How does a nanobody grip a surface where greasy side chains lie among amides, charges and backbone groups? It has to cover the hydrophobic parts without leaving the polar ones short of partners. That is the problem posed by this GreA/GreB C-terminal domain-containing protein from Mucilaginibacter.

Target: MRTIPLILTKEEYKLLTDQYESVTTPVFNKQKLFQELKDAKIVGPQSMPLNVVSSNSDVLIWNINKNQTFSISIVAEDSPERGTNKIRVTDPIVVALLGYPAGAMTEWEMKDGINKFKVISVGQGRVDDALAGHHRS

Starting nanobody: QVQLVESGGGLVQPGGSLRLSCAASRSSSYISIMGWYRQAPGKERESVASHGIGVPNHYADSVKGRFTISRDNAKNTVYLQMNSLKPEDTAVYYCTTFNFRDGEESWGQGTQVTVSS

Predicted starting complex, target first:
Amino acid sequence: MRTIPLILTKEEYKLLTDQYESVTTPVFNKQKLFQELKDAKIVGPQSMPLNVVSSNSDVLIWNINKNQTFSISIVAEDSPERGTNKIRVTDPIVVALLGYPAGAMTEWEMKDGINKFKVISVGQGRVDDALAGHHRS
Amino acid sequence: QVQLVESGGGLVQPGGSLRLSCAASRSSSYISIMGWYRQAPGKERESVASHGIGVPNHYADSVKGRFTISRDNAKNTVYLQMNSLKPEDTAVYYCTTFNFRDGEESWGQGTQVTVSS
């Protein structure tokens, strides 16, 4: 069954490749990444579509297993501010969704088992990086 | 793993009230939910209530209108106010948390609630 190709920057592709190669990554996730990375489309930051989850996006997510919607802000910091929804690009929820557009559904094996997610919406961040100093999504 | 400590259980007569508390040992992120399950003897564990993130709290049909869940984020504590208690509410009550960041799930040791005359 064919999936829509992930759209990734070079840095994001590297991050997902590192996850694929890690000995601690569950077999389910390795198989998913293998198929996704094989067909991935690599773009420069200025060419990243506005509705695709990227390393600086604000994302609204539905966890279908728990029937809960929540938002995250993806950040580069190693120790995001406690008590906020700022999440490292390397955290499992981000690795699961990176490169997917709004409306996409996917699965990822988390600590509690396989979870199914829907990307409800994606807010801007990469336009600021690419185009001239607009700073927030 | 986050450690959860329940308190507030006990013996109460039908129609009485109890308030359960659950304190988390570490600060949780905004994207963690907390809730309560219960297990009566010989029965499967069932969800009782959960404190939602940006959505209404959820309650089992059997407790709607009688139980209220609330959260004190500053204390990393969730509460279950149980009113109009019935013998069928007798169970061990477990506090739970789930972190959407990575799927980490934690359970308390449980607190006994007994409703009997």

Every structure here is computed, and every verdict on binding is inferred from those models, with nothing measured. Residues are numbered sequentially along each chain, without an antibody numbering scheme. Mutations are always in the nanobody, and each variant is compared with the template, the best design so far.

## Variant 1: Phe100Ile

In CDR3, Phe100 rests against the target's Asn63, Lys66, Gln68 and Phe70. What does a branched aliphatic side chain do here?

Prediction: The variant comes out far ahead and becomes the template. Ile100 keeps only the Phe70 contact. The nanobody's Ile33 now reaches that ring too, while Arg101 leaves the target's Ile87 and forms a salt bridge with Asp91. The smaller side chain may let its neighbours settle better.

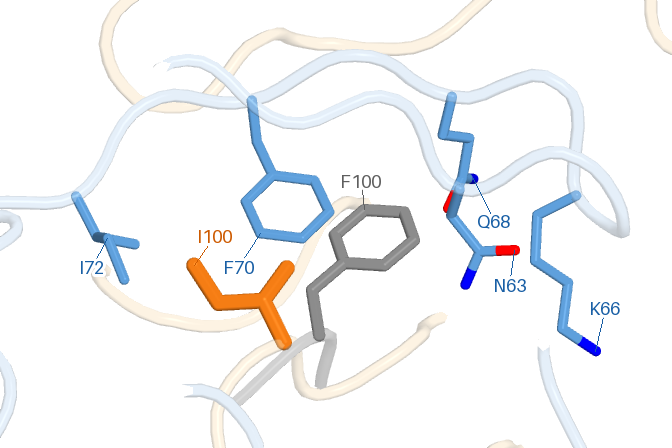
Phe100Ile beside Asn63, Lys66, Gln68 and Phe70, with the old side chain gray, the new one orange and target residues blue. In every panel, a dashed line is a polar contact in that particular model; a bond that most other predictions lack is treated as absent in the text.

## Variant 2: Tyr30Ser and Gly103Ser

Tyr30 in CDR1 touches the target's Gly83, and Gly103 in CDR3 hydrogen-bonds backbone to backbone with its Asp112. Can serine serve in both places?

Prediction: Predicted binding is greatly reduced. The model finds no reliable placement, so neither mutation can be singled out.

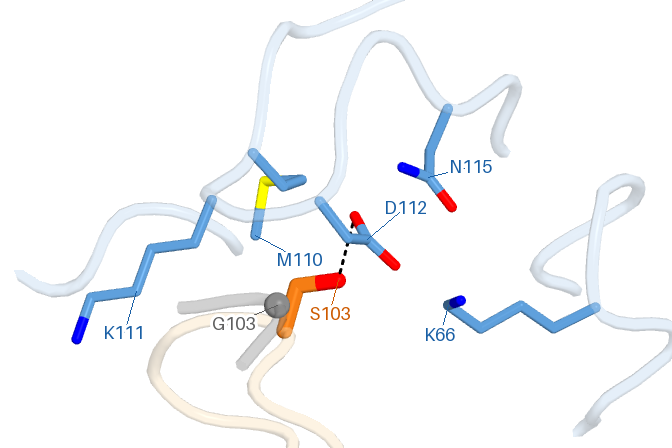
Gly103Ser near the target's Met110, Lys111 and Asp112.

## Variant 3: Tyr30Thr and Ile33Leu

Both sites are in CDR1, where Tyr30 meets the target's Gly83 and Ile33 lies against Gln68 and Phe70. How do threonine and leucine compare?

Prediction: This pair falls far behind. Its docking is too uncertain to reveal whether the lost ring or the shifted branch matters more.

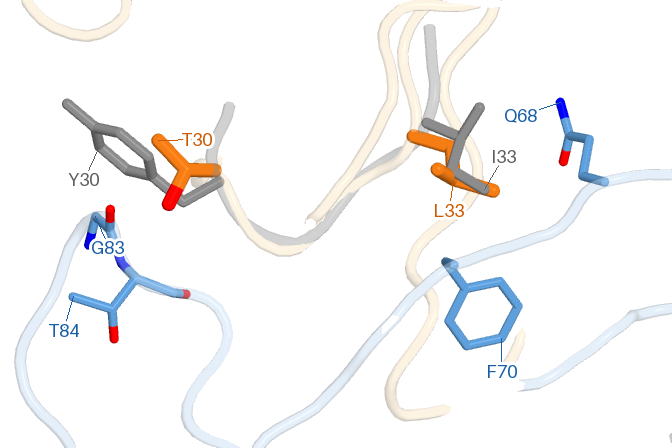
Tyr30Thr and Ile33Leu with the target's Gln68, Phe70, Gly83 and Thr84.

## Variant 4: Gly54Arg and Arg101Lys

Gly54 in CDR2 grazes the target's Ser71 and Asn85. Arg101 has its Asp91 salt bridge and a backbone bond to the target's Ile93. What if one arginine is added and the other becomes lysine?

Prediction: Modelled binding is sharply reduced, and the nanobody shifts position. Arg54 leans on Asn85, while Lys101 keeps the backbone bond but loses the salt bridge. Either the added bulk or that loss could be responsible.

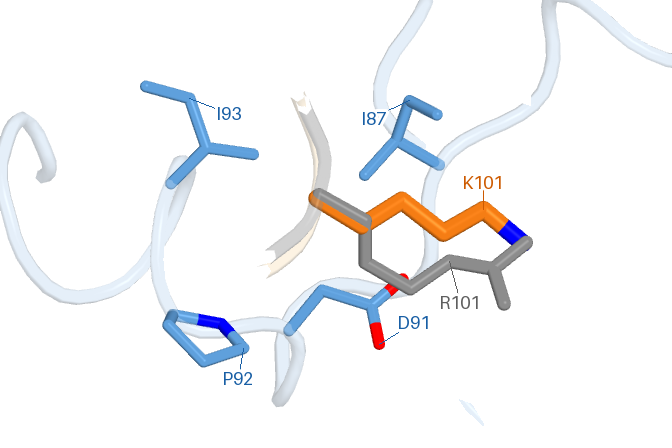
Arg101Lys beside the target's Asp91, Pro92 and Ile93.

## Variant 5: Ile33His and Ile53Thr

Ile33 covers the target's Gln68 and Phe70, and Ile53 in CDR2 pairs its backbone with Ser71. What happens when both turn more polar?

Prediction: The variant trails the template by a wide margin, with no dependable complex. Lost hydrophobic surface is a plausible but unconfirmed cause.

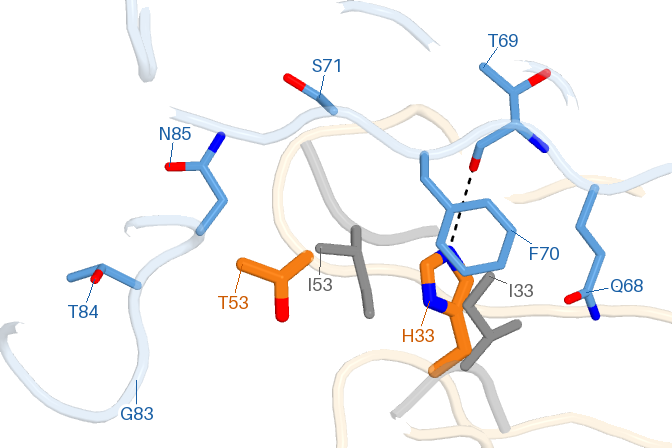
Ile33His and Ile53Thr near the target's Gln68, Phe70 and Ser71.

## Variant 6: His58Asn and Glu105Thr

His58 in CDR2 brushes the target's Asn67. Glu105 in CDR3 forms a salt bridge with the target's Lys66 but also sits near its negative Asp112. How do smaller, neutral residues fare?

Prediction: Predicted binding is improved, and both mutations enter the template. Asn58 lightly touches the target's Asn67, Gln68 and Thr69, and Thr105 only skims Asp112. Tyr30 gains contact with the target's Asn85, and Ile53 adds a hydrogen bond to Ser71. Relief from repulsion may outweigh the lost salt bridge, though neither mutation is tested alone.

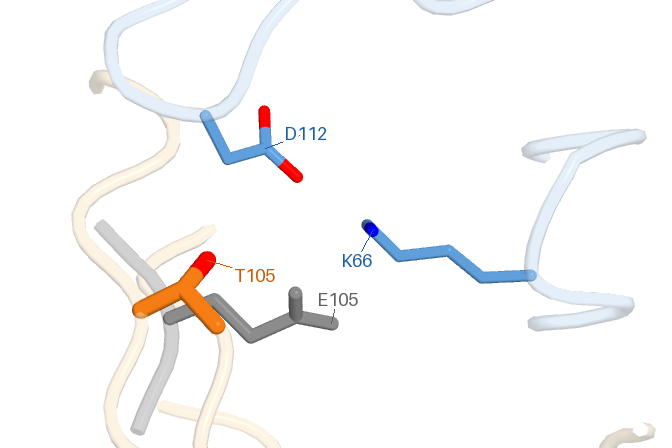
Glu105Thr with the target's Lys66 and Asp112.

## Variant 7: Tyr30Lys

Tyr30 now lies along the target's Gly83, Thr84 and Asn85 loop. How does a flexible, charged chain compare?

Prediction: Lysine comes out behind. It holds only Thr84, probably because a narrow chain covers less of the loop than a flat ring.

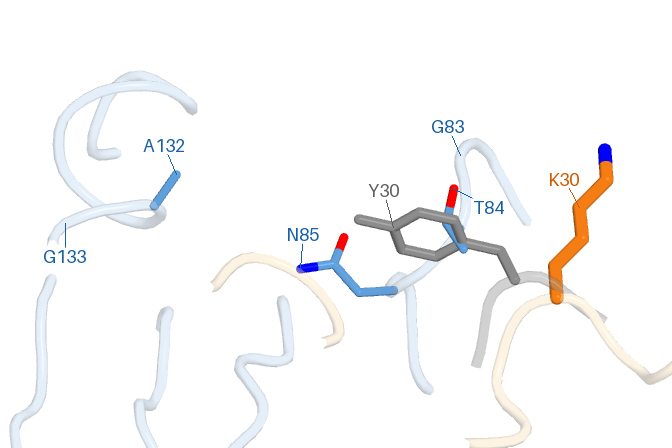
Tyr30Lys at the target's Gly83, Thr84 and Asn85.

## Variant 8: Tyr30Phe

What if Tyr30, against those same loop residues, gives up just its hydroxyl?

Prediction: Computed binding is reduced. Phe30 keeps Gly83 and Thr84 but misses Asn85, and Ile53 loses its added bond to the target's Ser71. The hydroxyl appears to extend the ring's reach, although it shows no hydrogen bond to the target.

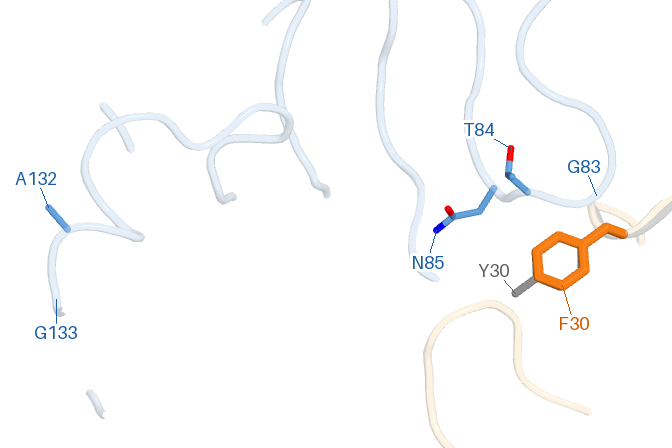
Tyr30Phe beside the target's Gly83, Thr84 and Asn85.

## Variant 9: Tyr30Ser and Ile53Leu

Tyr30 spans the target's Gly83 to Asn85, while Ile53 bonds to Ser71 through its backbone. What do serine and leucine offer?

Prediction: The template stays far ahead. Ser30 hydrogen-bonds to the backbone of Gly83 and Thr84. Leu53 touches the target's Phe70 and keeps the backbone pairing, but loses the added Ser71 bond. The new contacts apparently cannot repay the combined losses.

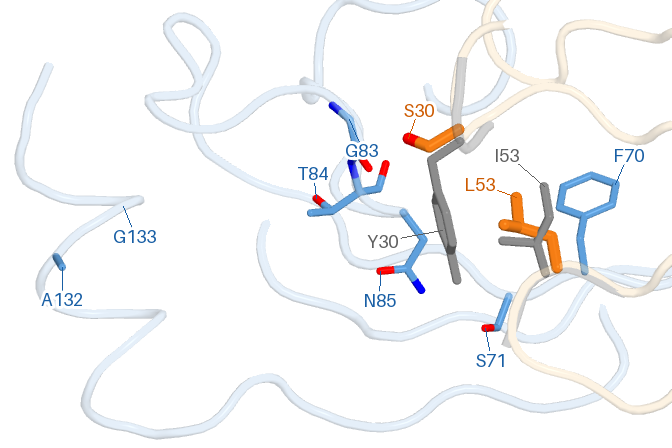
Tyr30Ser and Ile53Leu with the target's Phe70, Ser71, Gly83 and Thr84.

## Variant 10: Ile33Thr

Ile33 sits on the target's Gln68 and Phe70, one polar and one aromatic. Which way does threonine tip the balance?

Prediction: Predicted binding drops steeply, even though Thr33 hydrogen-bonds to Gln68 and still touches Phe70. Hydrophobic bulk seems worth more here than a bond that must compete with water.

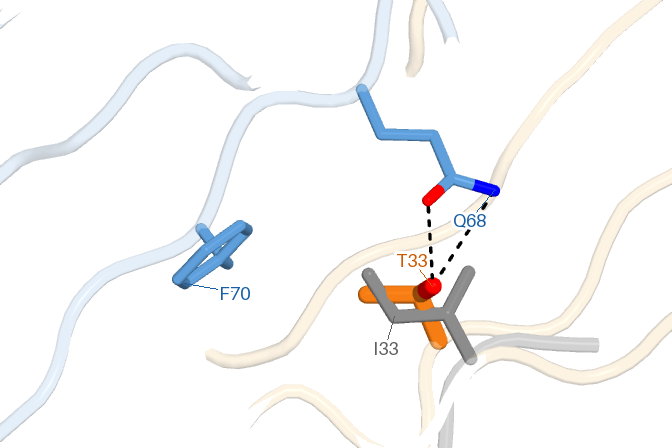
Ile33Thr against the target's Gln68 and Phe70.

## Variant 11: Ser50Thr and Ile100Phe

Ser50 in CDR2 contacts the target's Gln68, and Ile100 contacts Phe70. What follows from enlarging both?

Prediction: The variant lands far behind, without a trustworthy docking. That agrees with the earlier preference for Ile100, but Thr50 may contribute.

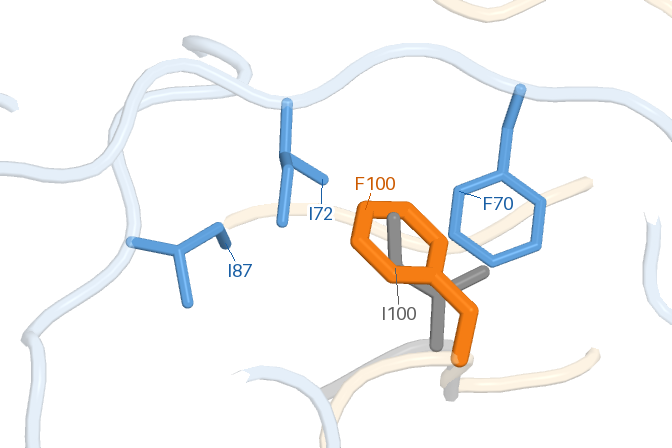
Ile100Phe near the target's Phe70, Ile72 and Ile87.

## Variant 12: Tyr30Asn and Asp102Ser

Tyr30 covers the target's Gly83 loop. Asp102 in CDR3 rests on the target's Pro92 and holds Lys111 by a salt bridge and a backbone bond. How do asparagine and serine do?

Prediction: Modelled binding is much reduced, and no convincing complex emerges. Serine cannot form that salt bridge, but its share of the loss is unknown.

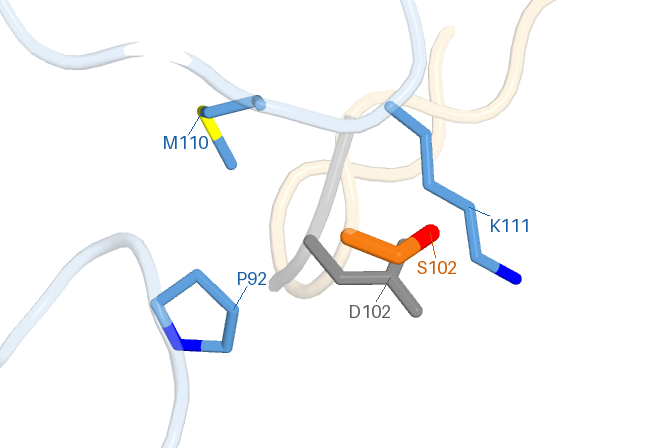
Asp102Ser beside the target's Pro92, Met110 and Lys111.

## Variant 13: Arg101Tyr and Asp102Phe

Arg101 and Asp102 pair with opposite charges on the target, Asp91 and Lys111. Can aromatic rings take their place?

Prediction: This variant ranks far below the template, with its placement unresolved. Removing complementary charges while adding bulk probably suits this charged patch poorly.

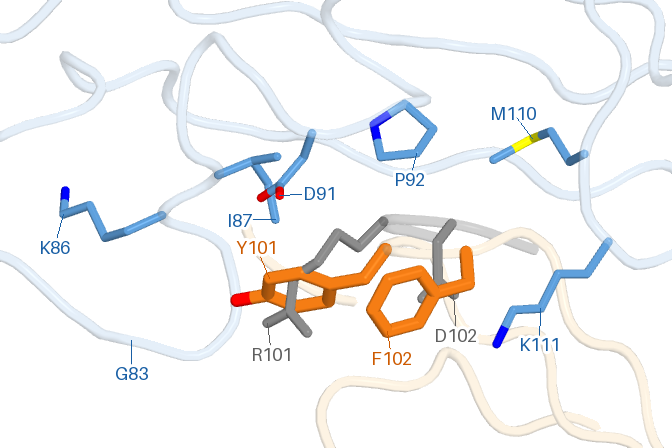
Arg101Tyr and Asp102Phe near the target's Asp91, Pro92 and Lys111.

## Variant 14: Tyr30Asn

With Tyr30 on the target's Gly83, Thr84 and Asn85, what does asparagine do by itself?

Prediction: It comes out far behind. Asn30 hydrogen-bonds to the Gly83 backbone and touches Thr84, but falls short of Asn85. As with lysine and phenylalanine, reduced coverage of the loop is the likely cost.

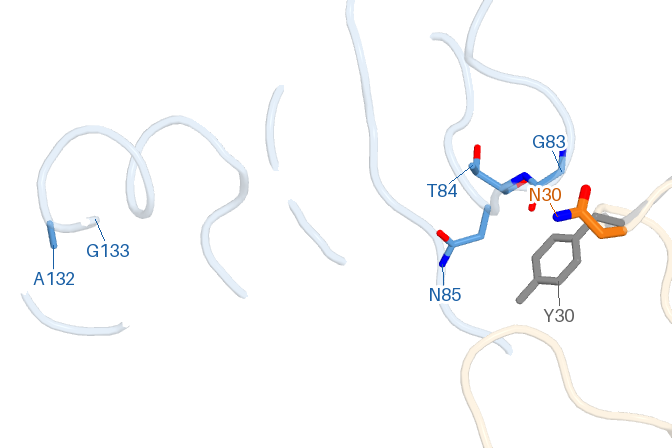
Tyr30Asn at the target's Gly83, Thr84 and Asn85.

## Variant 15: Tyr30Gly and Gly103Ser

Tyr30 lines the same target loop, and Gly103 pairs with the backbone of the target's Asp112. What if the first loses its side chain and the second gains one?

Prediction: Predicted binding is heavily reduced. Gly30 scarcely reaches the loop. Ser103 bonds to the target's Asn63 and touches Met110, but the backbone bonds from Gly103 to Asp112 and from Asp102 to Lys111 disappear. Both ends of the interface look disturbed, so the blame may be shared.

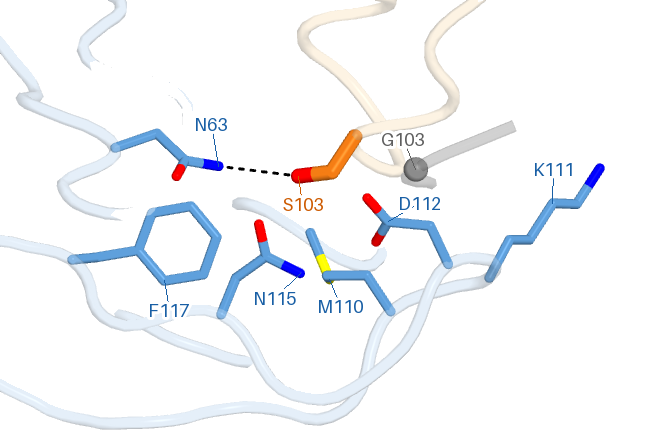
Gly103Ser among the target's Asn63, Met110, Lys111 and Asp112.

## Variant 16: Val55Ala and Tyr59Phe

In CDR2, Val55 leans on the target's Thr69, and Tyr59 just grazes Asn67. What comes of trimming both?

Prediction: The variant comes out far ahead and becomes the template. Ala55 touches Thr69 and Phe70, while Phe59 stays peripheral. New hydrogen bonds link the nanobody's Ser50 and Asn58 to the target's Asn67, and Gly54 to Ser71. Alanine may let CDR2 lie closer to this strand, but the mutations are not separated.

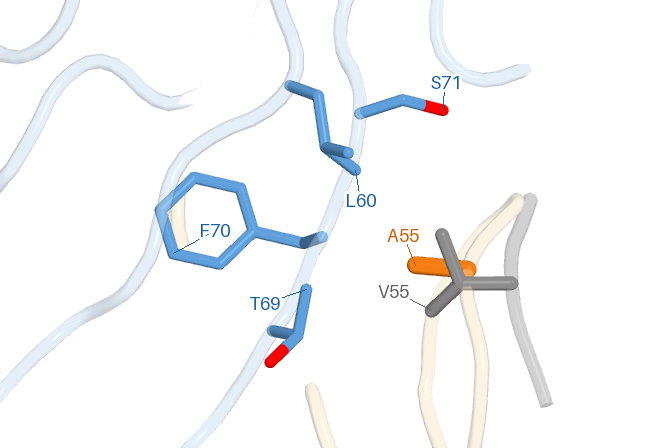
Val55Ala beside the target's Thr69, Phe70 and Ser71.

## What this target wants

The best design overall is variant 16, which carries Val55Ala, His58Asn, Tyr59Phe, Phe100Ile and Glu105Thr. Its predicted binding is greatly improved over the start, and its interface is modelled with confidence.

Final nanobody: QVQLVESGGGLVQPGGSLRLSCAASRSSSYISIMGWYRQAPGKERESVASHGIGAPNNFADSVKGRFTISRDNAKNTVYLQMNSLKPEDTAVYYCTTFNIRDGETSWGQGTQVTVSS

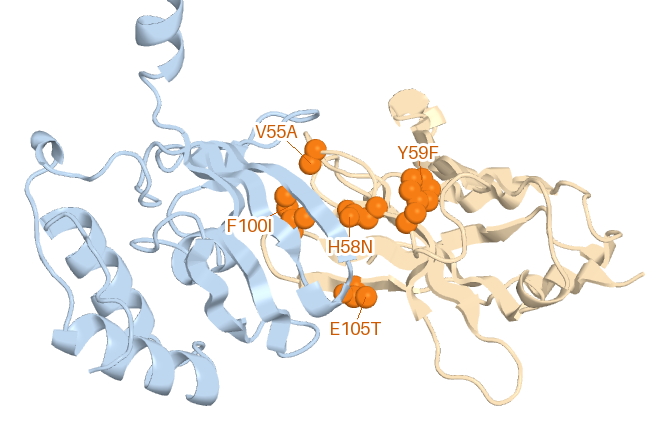
The final complex, with the target pale blue, the nanobody pale orange and side chains that differ from the start as orange spheres.

The predictions favor isoleucine at nanobody positions 33 and 100, both against the target's Phe70, and tyrosine at 30, spanning its Gly83 to Asn85 loop. They also favor a CDR2 that hydrogen-bonds along the target's Asn67 to Ser71 strand through Ser50, Ile53, Gly54 and Asn58, with a small residue at 55.

In CDR3, the models favor keeping Arg101, Asp102 and Gly103, whose backbones pair with the target's Ile93, Lys111 and Asp112. The acidic Asp102 and Glu104 complement Lys111, while a neutral residue at 105 avoids repelling Asp112. Support for particular CDR2 residues and for positions 101 to 105 is less direct, since it rests on contacts and paired mutations.

The predictions argue against phenylalanine at 100, against stripping the charges from 101 and 102, and against trading the packing at 30 or 33 for a small polar side chain, even one that gains a hydrogen bond.